# Substitutions in an antibody Fv directed at a DUF2158 domain

The binder covers a surface of a Noviherbaspirillum DUF2158 domain-containing protein formed by several strands, their adjoining loops and a helix. This surface mixes acidic side chains with aromatic and small nonpolar ones. All structures and binding effects described here are computed, and none has been measured.

Target sequence: MASVITHHSVRIVTLEPGDTVATQGLPGDIILEDIGRGWITHFIDEDGTVESYEDPFDTYNKALGSAKAAAEYQASGE

Starting Fv: VH: EVQLVESGGGLVQPGGSLRLSCAASGYTYRILFMHWVRQAPGKGLEWVARVLRPPPQPSYNQKFKGRFTLSVDNSKNTAYLQMNSLRAEDTAVYYCARSSVKWWGQGTLVTVSS VL: DIQMTQSPSSLSASVGDRVTITCRSSQSINNNYYSNYLHWYQQKPGKAPKLLIYTTSNLKSGVPSRFSGSGSGTDFTLTISSLQPEDFATYFCSQLYSNRATFGQGTKVEIK

Backbone model:
């Protein structure tokens, strides 16, 4: 079961083995996935389409820090 | 609803440079992803680049190898496309777009001619 | 890169006709994130592309119900069930692969 935190009203979801973006993600979520060689970040927009970083982060803490920064940036809109 | 407004197009000589801007306006949240797409007169659509922020992570169509550079100004909710070493074949309307290239600005015309 | 091939390149039809435009990708655009990101656009001369259908089959709000989309894998279609005079335009498909977009070359629809 994926773990979820909320940062600035944005869900940041960490997938467990066997989870997928499609099964665990909701519109607006930031998803962190361990792909073996690092942690890739997926962004789900308001209609459910997904854009992702091309390169993984080498540690979970770097991926999580980046996800929190993205949540903060988006929430600071006018 | 969020609107995207491109600017900075114009006439430039071959070998010259232009900087295009894509500003989000209206009652809006800050946009994480912006794409640039171009269309030469009478031709189809060609993807140029994408930037994700933060942190800025640009991705480019390799066709433009080293000539085009994306940057962002987070304080203005604006992305920029710096185009250098322009050629006649770069003449096109340049659009910015968001959300997996679903929502488009009006476009700005770049003409590269002597 | 994934190539997107539209067919036909142009067509001419009468008001009321059923029109089908196809878009074929050079490889499957399904992935393990969400379903395919195939979108359809209408573009009239001098205007930016306008979204009609997103993610294969979802009709954008305000688009007439005569427009529909279907497909999966490599083969996708846009259908106009009863062509109207205002449907004269060029139609494009798009997709994302590894977060970069590619576009079909367009299908010009002319009304007889």
């Amino acid at each position: 079961m994926a773990s979820v935190i909320t940062h600035h009203s944005v869900r940041i979801v960490t997938l467990e083995p066997g989870d997928t973006v499609a099964t665990q993600g909701l519109p607006g979520d930031i998803i962190l996935e361990d792909i073996g060689r690092g942690w890739i970040t997926h962004f789900i927009d308001e209609d459910g389409t997904v854009e992702s970083y091309e390169d993984p982060f080498d540690t979970y803490n770097k991926a999580l820090g980046s996800a929190k920064a993205a949540a903060e940036y988006q929430a600071s809109g006018e | 609803e969020v609107q995207l407004v491109e600017s900075g197009g114009g006439l430039v000589q071959p070998g010259g440079s232009l900087r295009l801007s894509c500003a989000a306006s209206g009652y809006t949240y800050r946009i994480l992803f912006m794409h640039w797409v171009r269309q030469a007169p009478g031709k189809g659509l060609e993807w140029v680049a994408r930037v994700l922020r933060p942190p800025p992570q640009p991705s480019y169509n390799q066709k433009f190898k080293g000539r085009f550079t994306l940057s962002v100004d987070n304080s203005k909710n604006t992305a920029y496309l710096q185009m250098n070493s322009l050629r006649a074949e770069d003449t096109a309307v340049y659009y910015c777009a968001r959300s997996s290239v679903k929502w488009w600005g009006q476009g700005t015309l770049v003409t590269v001619s002597s | 890169d994934i190539q997107m091939t539209q067919s036909p390149s142009s067509l001419s039809a009468s008001v009321g006709d059923r029109v089908t435009i196809t878009c074929r990708s050079s490889q499957s655009i399904n992935n393990n994130y969400y379903s395919n990101y195939l979108h359809w656009y209408q573009q009239k001369p001098g205007k930016a592309p306008k979204l009609l259908i997103y993610t294969t089959s979802n009709l954008k709000s305000g688009v007439p119900s005569r427009f529909s989309g279907s497909g999966s894998g490599t083969d996708f279609t846009l259908t106009i069930s009863s062509l109207q005079p205002e449907d004269f335009a060029t139609y494009f498909c798009s997709q994302l692969y590894s977060n970069r977009a590619t576009f079909g070359q367009g299908t010009k629809v002319e009304i007889k």

HC and LC denote the binder's heavy and light variable domains, each numbered sequentially rather than by an antibody scheme. Each variant is built on and compared with the reference, the best design up to that point.

## 1. LC S98->H

LC S98, in CDR-L3, only grazes target E54. After LC S98->H, the predicted affinity is about the same, and the starting design remains the reference. The histidine makes no lasting contact, while nearby LC R100 gains a salt bridge to target E54 and LC Y34 loses target A22. The position appears peripheral.

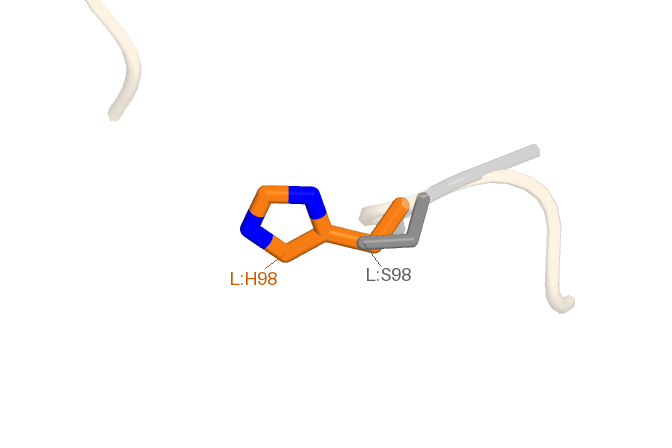
LC S98->H is shown with the old side chain gray and the new one orange; target residues, blue in these close-ups, are too distant to be drawn here. Here and below, any dashes link polar atoms that lie close in one sampled model; the description keeps to bonds found in a majority of the models.

## 2. HC R50->I

HC R50, in CDR-H2, forms a salt bridge with target E51 and hydrogen-bonds to the backbone of target S52. According to the prediction, HC R50->I makes the binder worse at holding the target, so it is dropped. Isoleucine engages neither residue, and the salt bridge from HC K102 to target D45 also disappears. A short nonpolar side chain probably leaves the E51 carboxylate less well compensated.

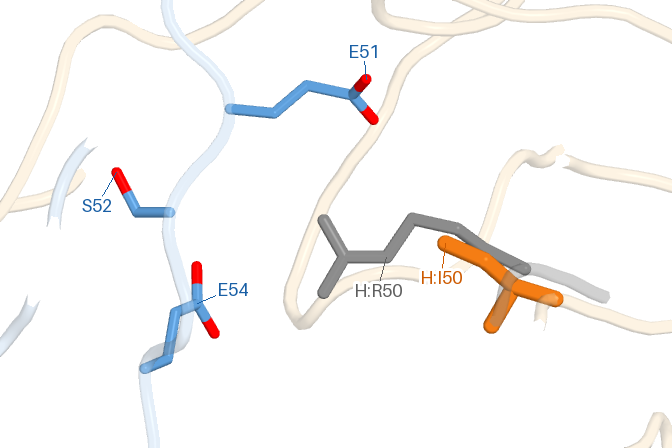
HC R50->I is shown with target E51, S52 and E54.

## 3. HC L32->P, HC Q57->K and LC S98->G

HC L32, in CDR-H1, lies against target F43, A70, Y73 and Q74. HC Q57, in CDR-H2, rests on target Y53, and LC S98 skims target E54. Evaluated together, these substitutions help predicted binding, and the variant becomes the reference.

The proline retains only target F43, while the lysine and glycine keep their predecessors' contacts. HC R30 leaves target Y73, gaining a salt bridge to target E46 and a backbone hydrogen bond to target Q74. Proline may reshape CDR-H1, and lysine may suit the acidic surface, but the individual contributions cannot be separated.

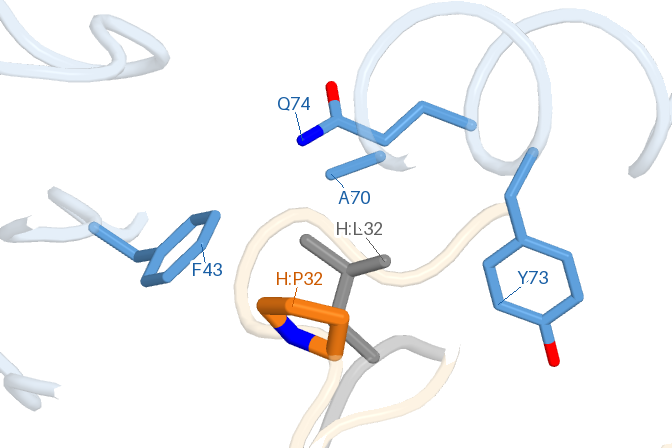
HC L32->P is shown with target F43, A70, Y73 and Q74.

## 4. HC F33->G

HC F33, in CDR-H1, sits against target F43, E51, S52 and Y53. With HC F33->G, the prediction is a far worse binder, which is discarded. Glycine retains only a marginal contact with target E51, and the Fv shifts on the target. Removing the ring probably leaves a gap that the new contacts of HC L52 with target E51 and S52 cannot make up for.

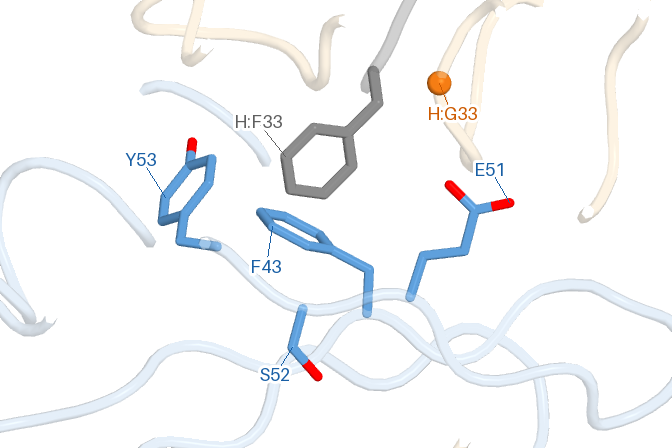
HC F33->G is shown with target F43, E51, S52 and Y53.

## 5. HC P54->G

HC P54, in CDR-H2, meets the target helix at A69, A70 and Y73. Variant HC P54->G behaves in the model much like the reference, which stays in place. The glycine forms a backbone-to-backbone hydrogen bond with target A70, and HC P55 picks up target A69. These gains may offset the loss of the proline ring and of the HC R30 salt bridge to target E46.

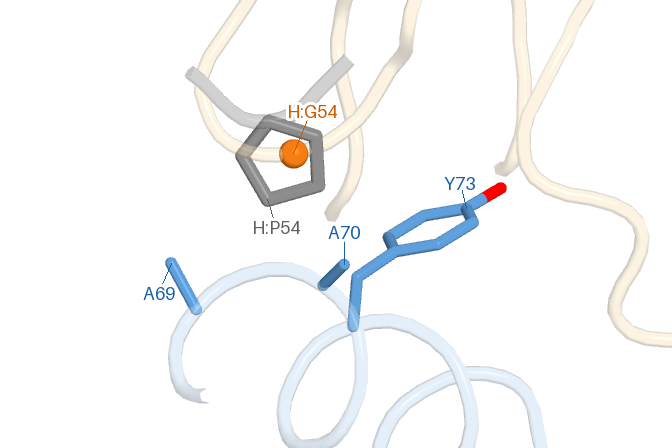
HC P54->G is shown with target A69, A70 and Y73.

## 6. HC S100->T, LC Y33->N and LC Y37->F

The backbone of HC S100, in CDR-H3, hydrogen-bonds to target E51. In CDR-L1, LC Y33 contacts target I40 and H42, and LC Y37 contacts target V50. After these substitutions, the predicted affinity is lower, and none is kept.

Threonine preserves the backbone bond and adds packing against target E51, and phenylalanine still meets target V50. The asparagine, however, falls out of contact, and hydrogen bonds to target Q74 and E54 are lost elsewhere. Removal of the LC Y33 ring is a plausible cause, although no variant isolates it.

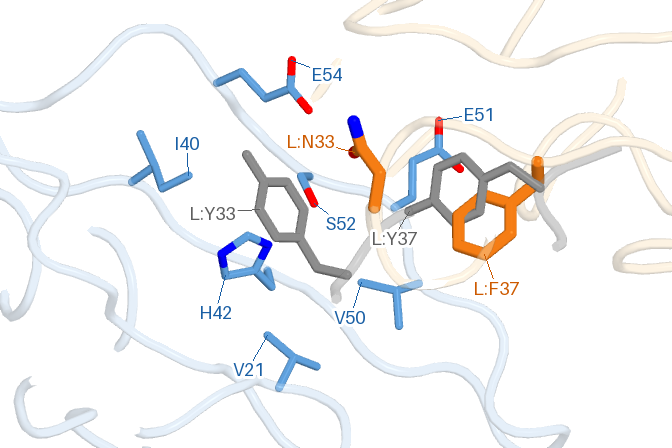
LC Y33->N and LC Y37->F are shown with target V21, I40, H42, V50, E51, S52 and E54.

## 7. LC Y54->Q

The framework residue LC Y54 lies across target D47 and T49. The prediction is that LC Y54->Q weakens the binder's hold, and the tyrosine is retained. Glutamine contacts and hydrogen-bonds to target D47 but loses T49, and HC R30 loses its salt bridge to target E46. A neutral hydrogen bond may be too little compensation for the broad surface of the ring.

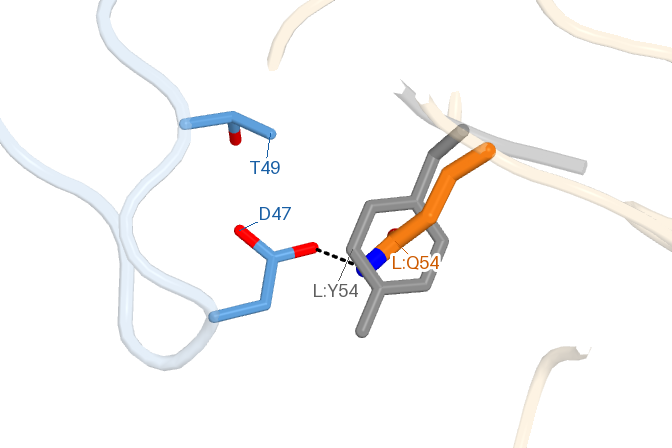
LC Y54->Q is shown with target D47 and T49.

## 8. HC F33->Q, LC L96->E and LC G98->L

HC F33 contacts target F43, E51, S52 and Y53. In CDR-L3, LC L96 rests against target E51, and LC G98 brushes target E54. This combination severely hurts predicted binding and is not carried forward.

The Fv cannot be placed reliably, so its new contacts are unknown. Loss of the phenylalanine would fit variant 4, and a glutamate beside target E51 could be repelled, but neither explanation is established here.

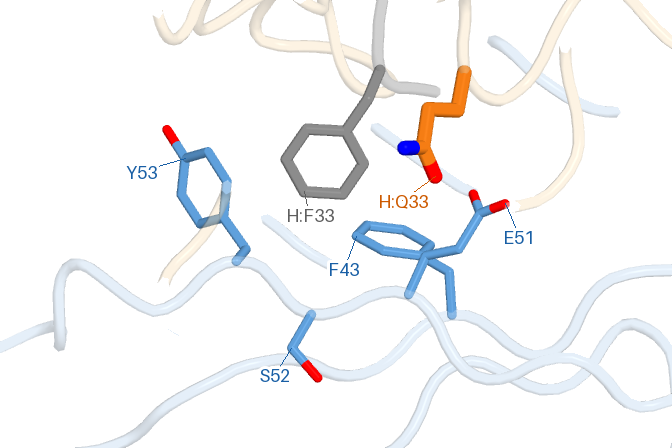
HC F33->Q is shown with target F43, E51, S52 and Y53.

## 9. HC S59->N

HC S59, in CDR-H2, has no persistent contact with the target. HC S59->N gives a better predicted binder and becomes the reference. The asparagine hydrogen-bonds to target D55. Its longer side chain probably brings a donor within reach of this acidic loop residue without disturbing other contacts.

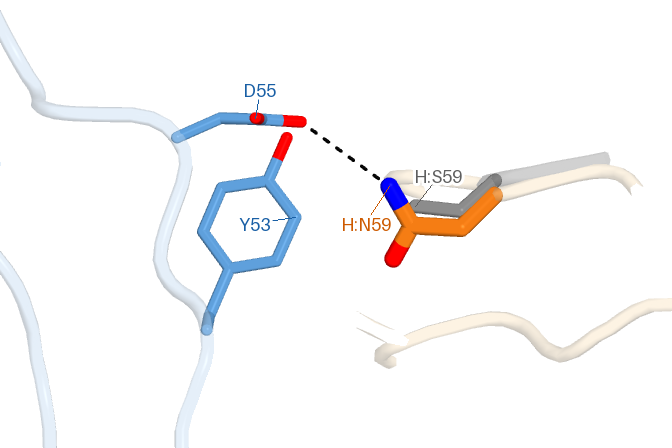
HC S59->N is shown with target Y53 and D55.

## 10. LC N32->S

LC N32, in CDR-L1, does not engage the target consistently. Variant LC N32->S is modelled as roughly equivalent to the reference and is not adopted. Serine also stays out of contact, so exchanging small polar residues here probably leaves the interface untouched.

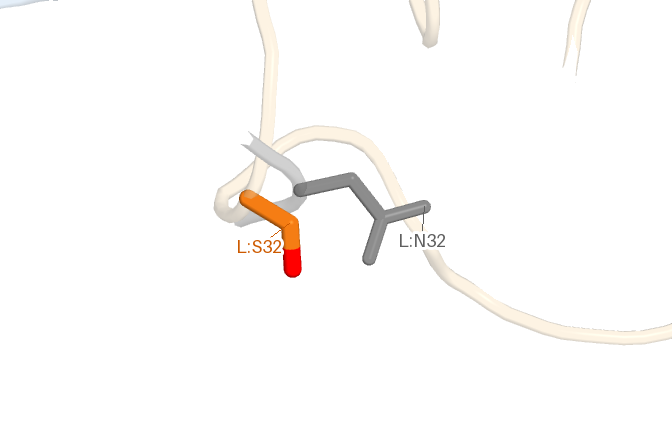
LC N32->S is shown with no target residue near enough to draw.

## 11. HC H35->R

HC H35, in CDR-H1, hydrogen-bonds to target E51. After HC H35->R, the predicted affinity is much lower, and the histidine stays. Arginine forms a salt bridge with target E51, but HC I31 and LC L96 both lose contact with that glutamate. The longer side chain probably crowds the site, and its charge may add little when HC R50 already pairs with E51.

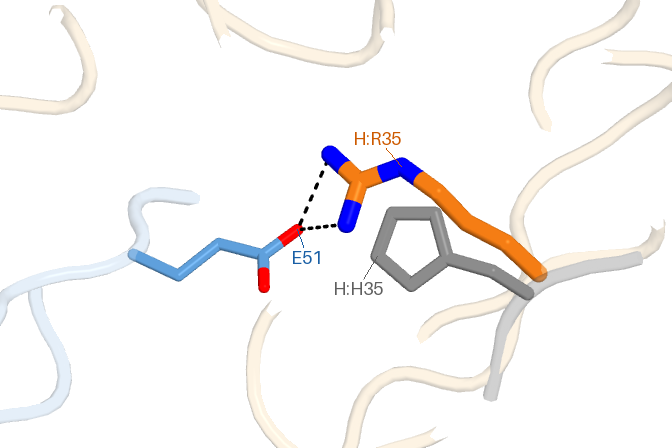
HC H35->R is shown with target E51.

## 12. LC L96->Y

LC L96 lies against target E51. According to the prediction, LC L96->Y makes the binder far worse at holding the target, and it is set aside. Tyrosine still contacts E51, but the Fv is displaced. HC Y29 now meets target P27 and G28, while HC R30 loses its bonds to target E46 and Q74. The ring is probably too bulky for the space that leucine fills.

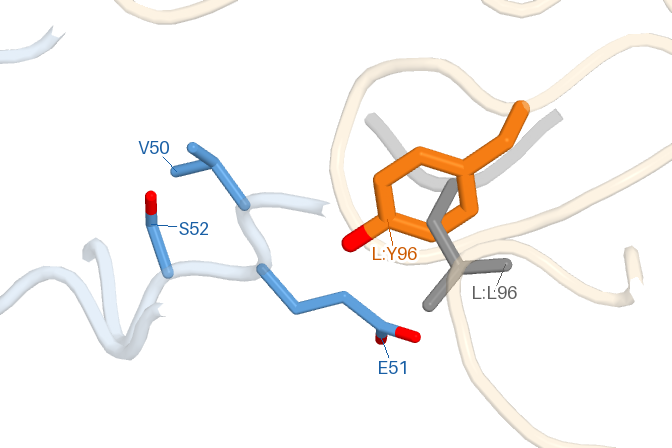
LC L96->Y is shown with target V50, E51 and S52.

## 13. HC R53->M

HC R53, in CDR-H2, hydrogen-bonds to target Y73. On evaluation, HC R53->M helps predicted binding, and this variant becomes the reference. Methionine lies against Y73, which also gains contact with HC P32 and a hydrogen bond from HC R98. LC Y37 adds a hydrogen bond to the backbone of target V50. A flexible nonpolar side chain may suit the Y73 ring better, leaving its hydroxyl available to another partner.

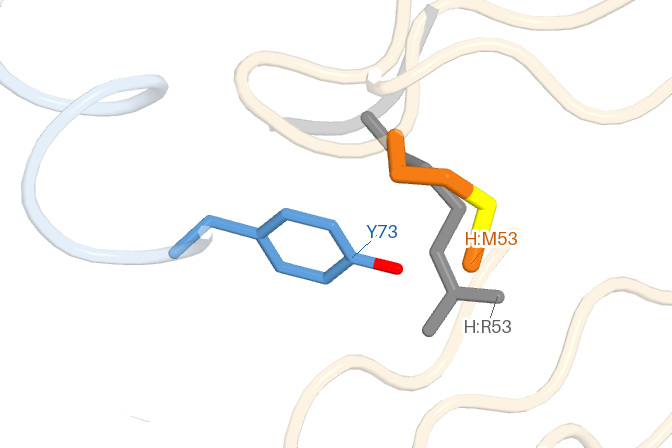
HC R53->M is shown with target Y73.

## 14. HC F33->Y

HC F33 still spans target F43, E51, S52 and Y53. HC F33->Y yields a much worse predicted binder and is rejected. Tyrosine keeps F43 and E51 but loses S52 and Y53, and the bond from LC Y37 to target V50 disappears. The site probably has no room for the hydroxyl. Together with the glycine result, this suggests a requirement for a close fit that aromatic character alone does not meet.

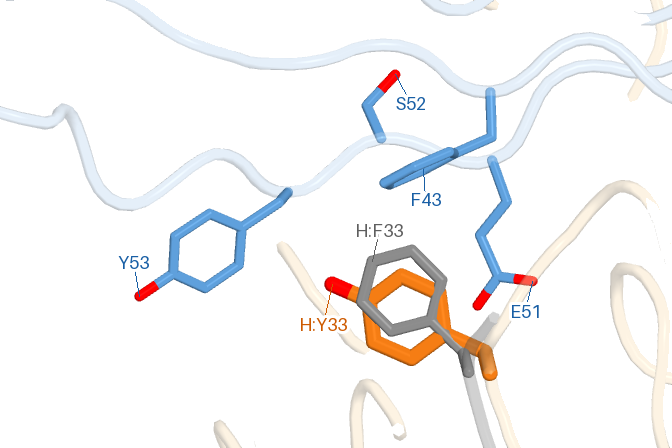
HC F33->Y is shown with target F43, E51, S52 and Y53.

## 15. HC R98->K, LC N36->D and LC Y54->R

HC R98, in CDR-H3, hydrogen-bonds to target Y73. LC N36, in CDR-L1, grazes target T49, and LC Y54 covers target D47 and T49. The variant behaves in the model about as well as the reference, which is retained.

Lysine makes only slight contact with target Y73, and aspartate makes no stable contact. The new arginine lies against target D47, forming a salt bridge and a hydrogen bond to its backbone. This charge pairing, unavailable to the glutamine of variant 7, may offset the losses, but the effects are not separable.

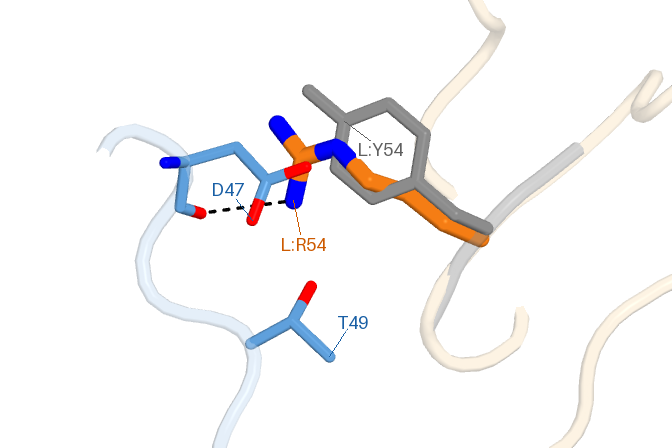
LC Y54->R is shown with target D47 and T49.

## Final design and target preferences

The best design is variant 13, which carries HC L32->P, R53->M, Q57->K and S59->N together with LC S98->G. It is predicted to bind far better than the starting Fv, and its interface is modelled with confidence.

Final Fv: VH: EVQLVESGGGLVQPGGSLRLSCAASGYTYRIPFMHWVRQAPGKGLEWVARVLMPPPKPNYNQKFKGRFTLSVDNSKNTAYLQMNSLRAEDTAVYYCARSSVKWWGQGTLVTVSS VL: DIQMTQSPSSLSASVGDRVTITCRSSQSINNNYYSNYLHWYQQKPGKAPKLLIYTTSNLKSGVPSRFSGSGSGTDFTLTISSLQPEDFATYFCSQLYGNRATFGQGTKVEIK

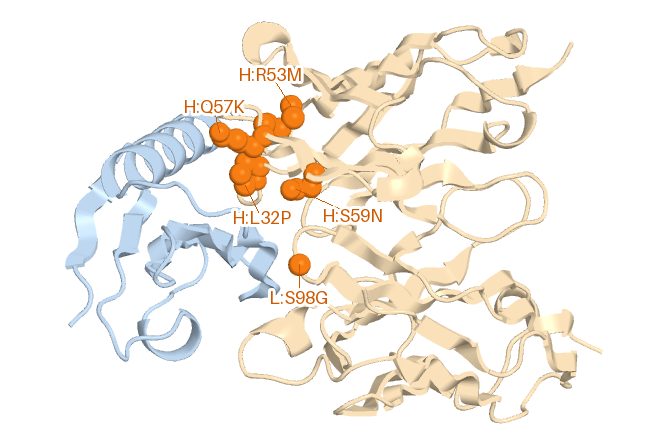
The final complex is shown with the target pale blue, the binder pale orange and side chains that differ from the start as orange spheres.

The predictions favor a closely fitted site around target E51. It takes a salt bridge from arginine at HC 50, a hydrogen bond from the compact histidine at HC 35, and nonpolar contact from leucine at LC 96. Phenylalanine at HC 33 links this site to target F43, S52 and Y53.

Farther out, the predictions favor nonpolar methionine at HC 53 against target Y73 and asparagine at HC 59 as a donor to target D55. HC R30 and K102 supply positive charge to target D45, E46 and D47, although neither is varied. Tyrosine is preferred to glutamine at LC 54, where arginine may also serve. HC P32, HC K57 and LC G98 are supported only as a group, and LC 32 and HC 54 tolerate the substitutions tried.

The predictions argue against extra bulk at HC 35 or LC 96, removing or enlarging the ring at HC 33, and a nonpolar residue at HC 50. Near target E51, even a new salt bridge does not appear to compensate for a poorer fit.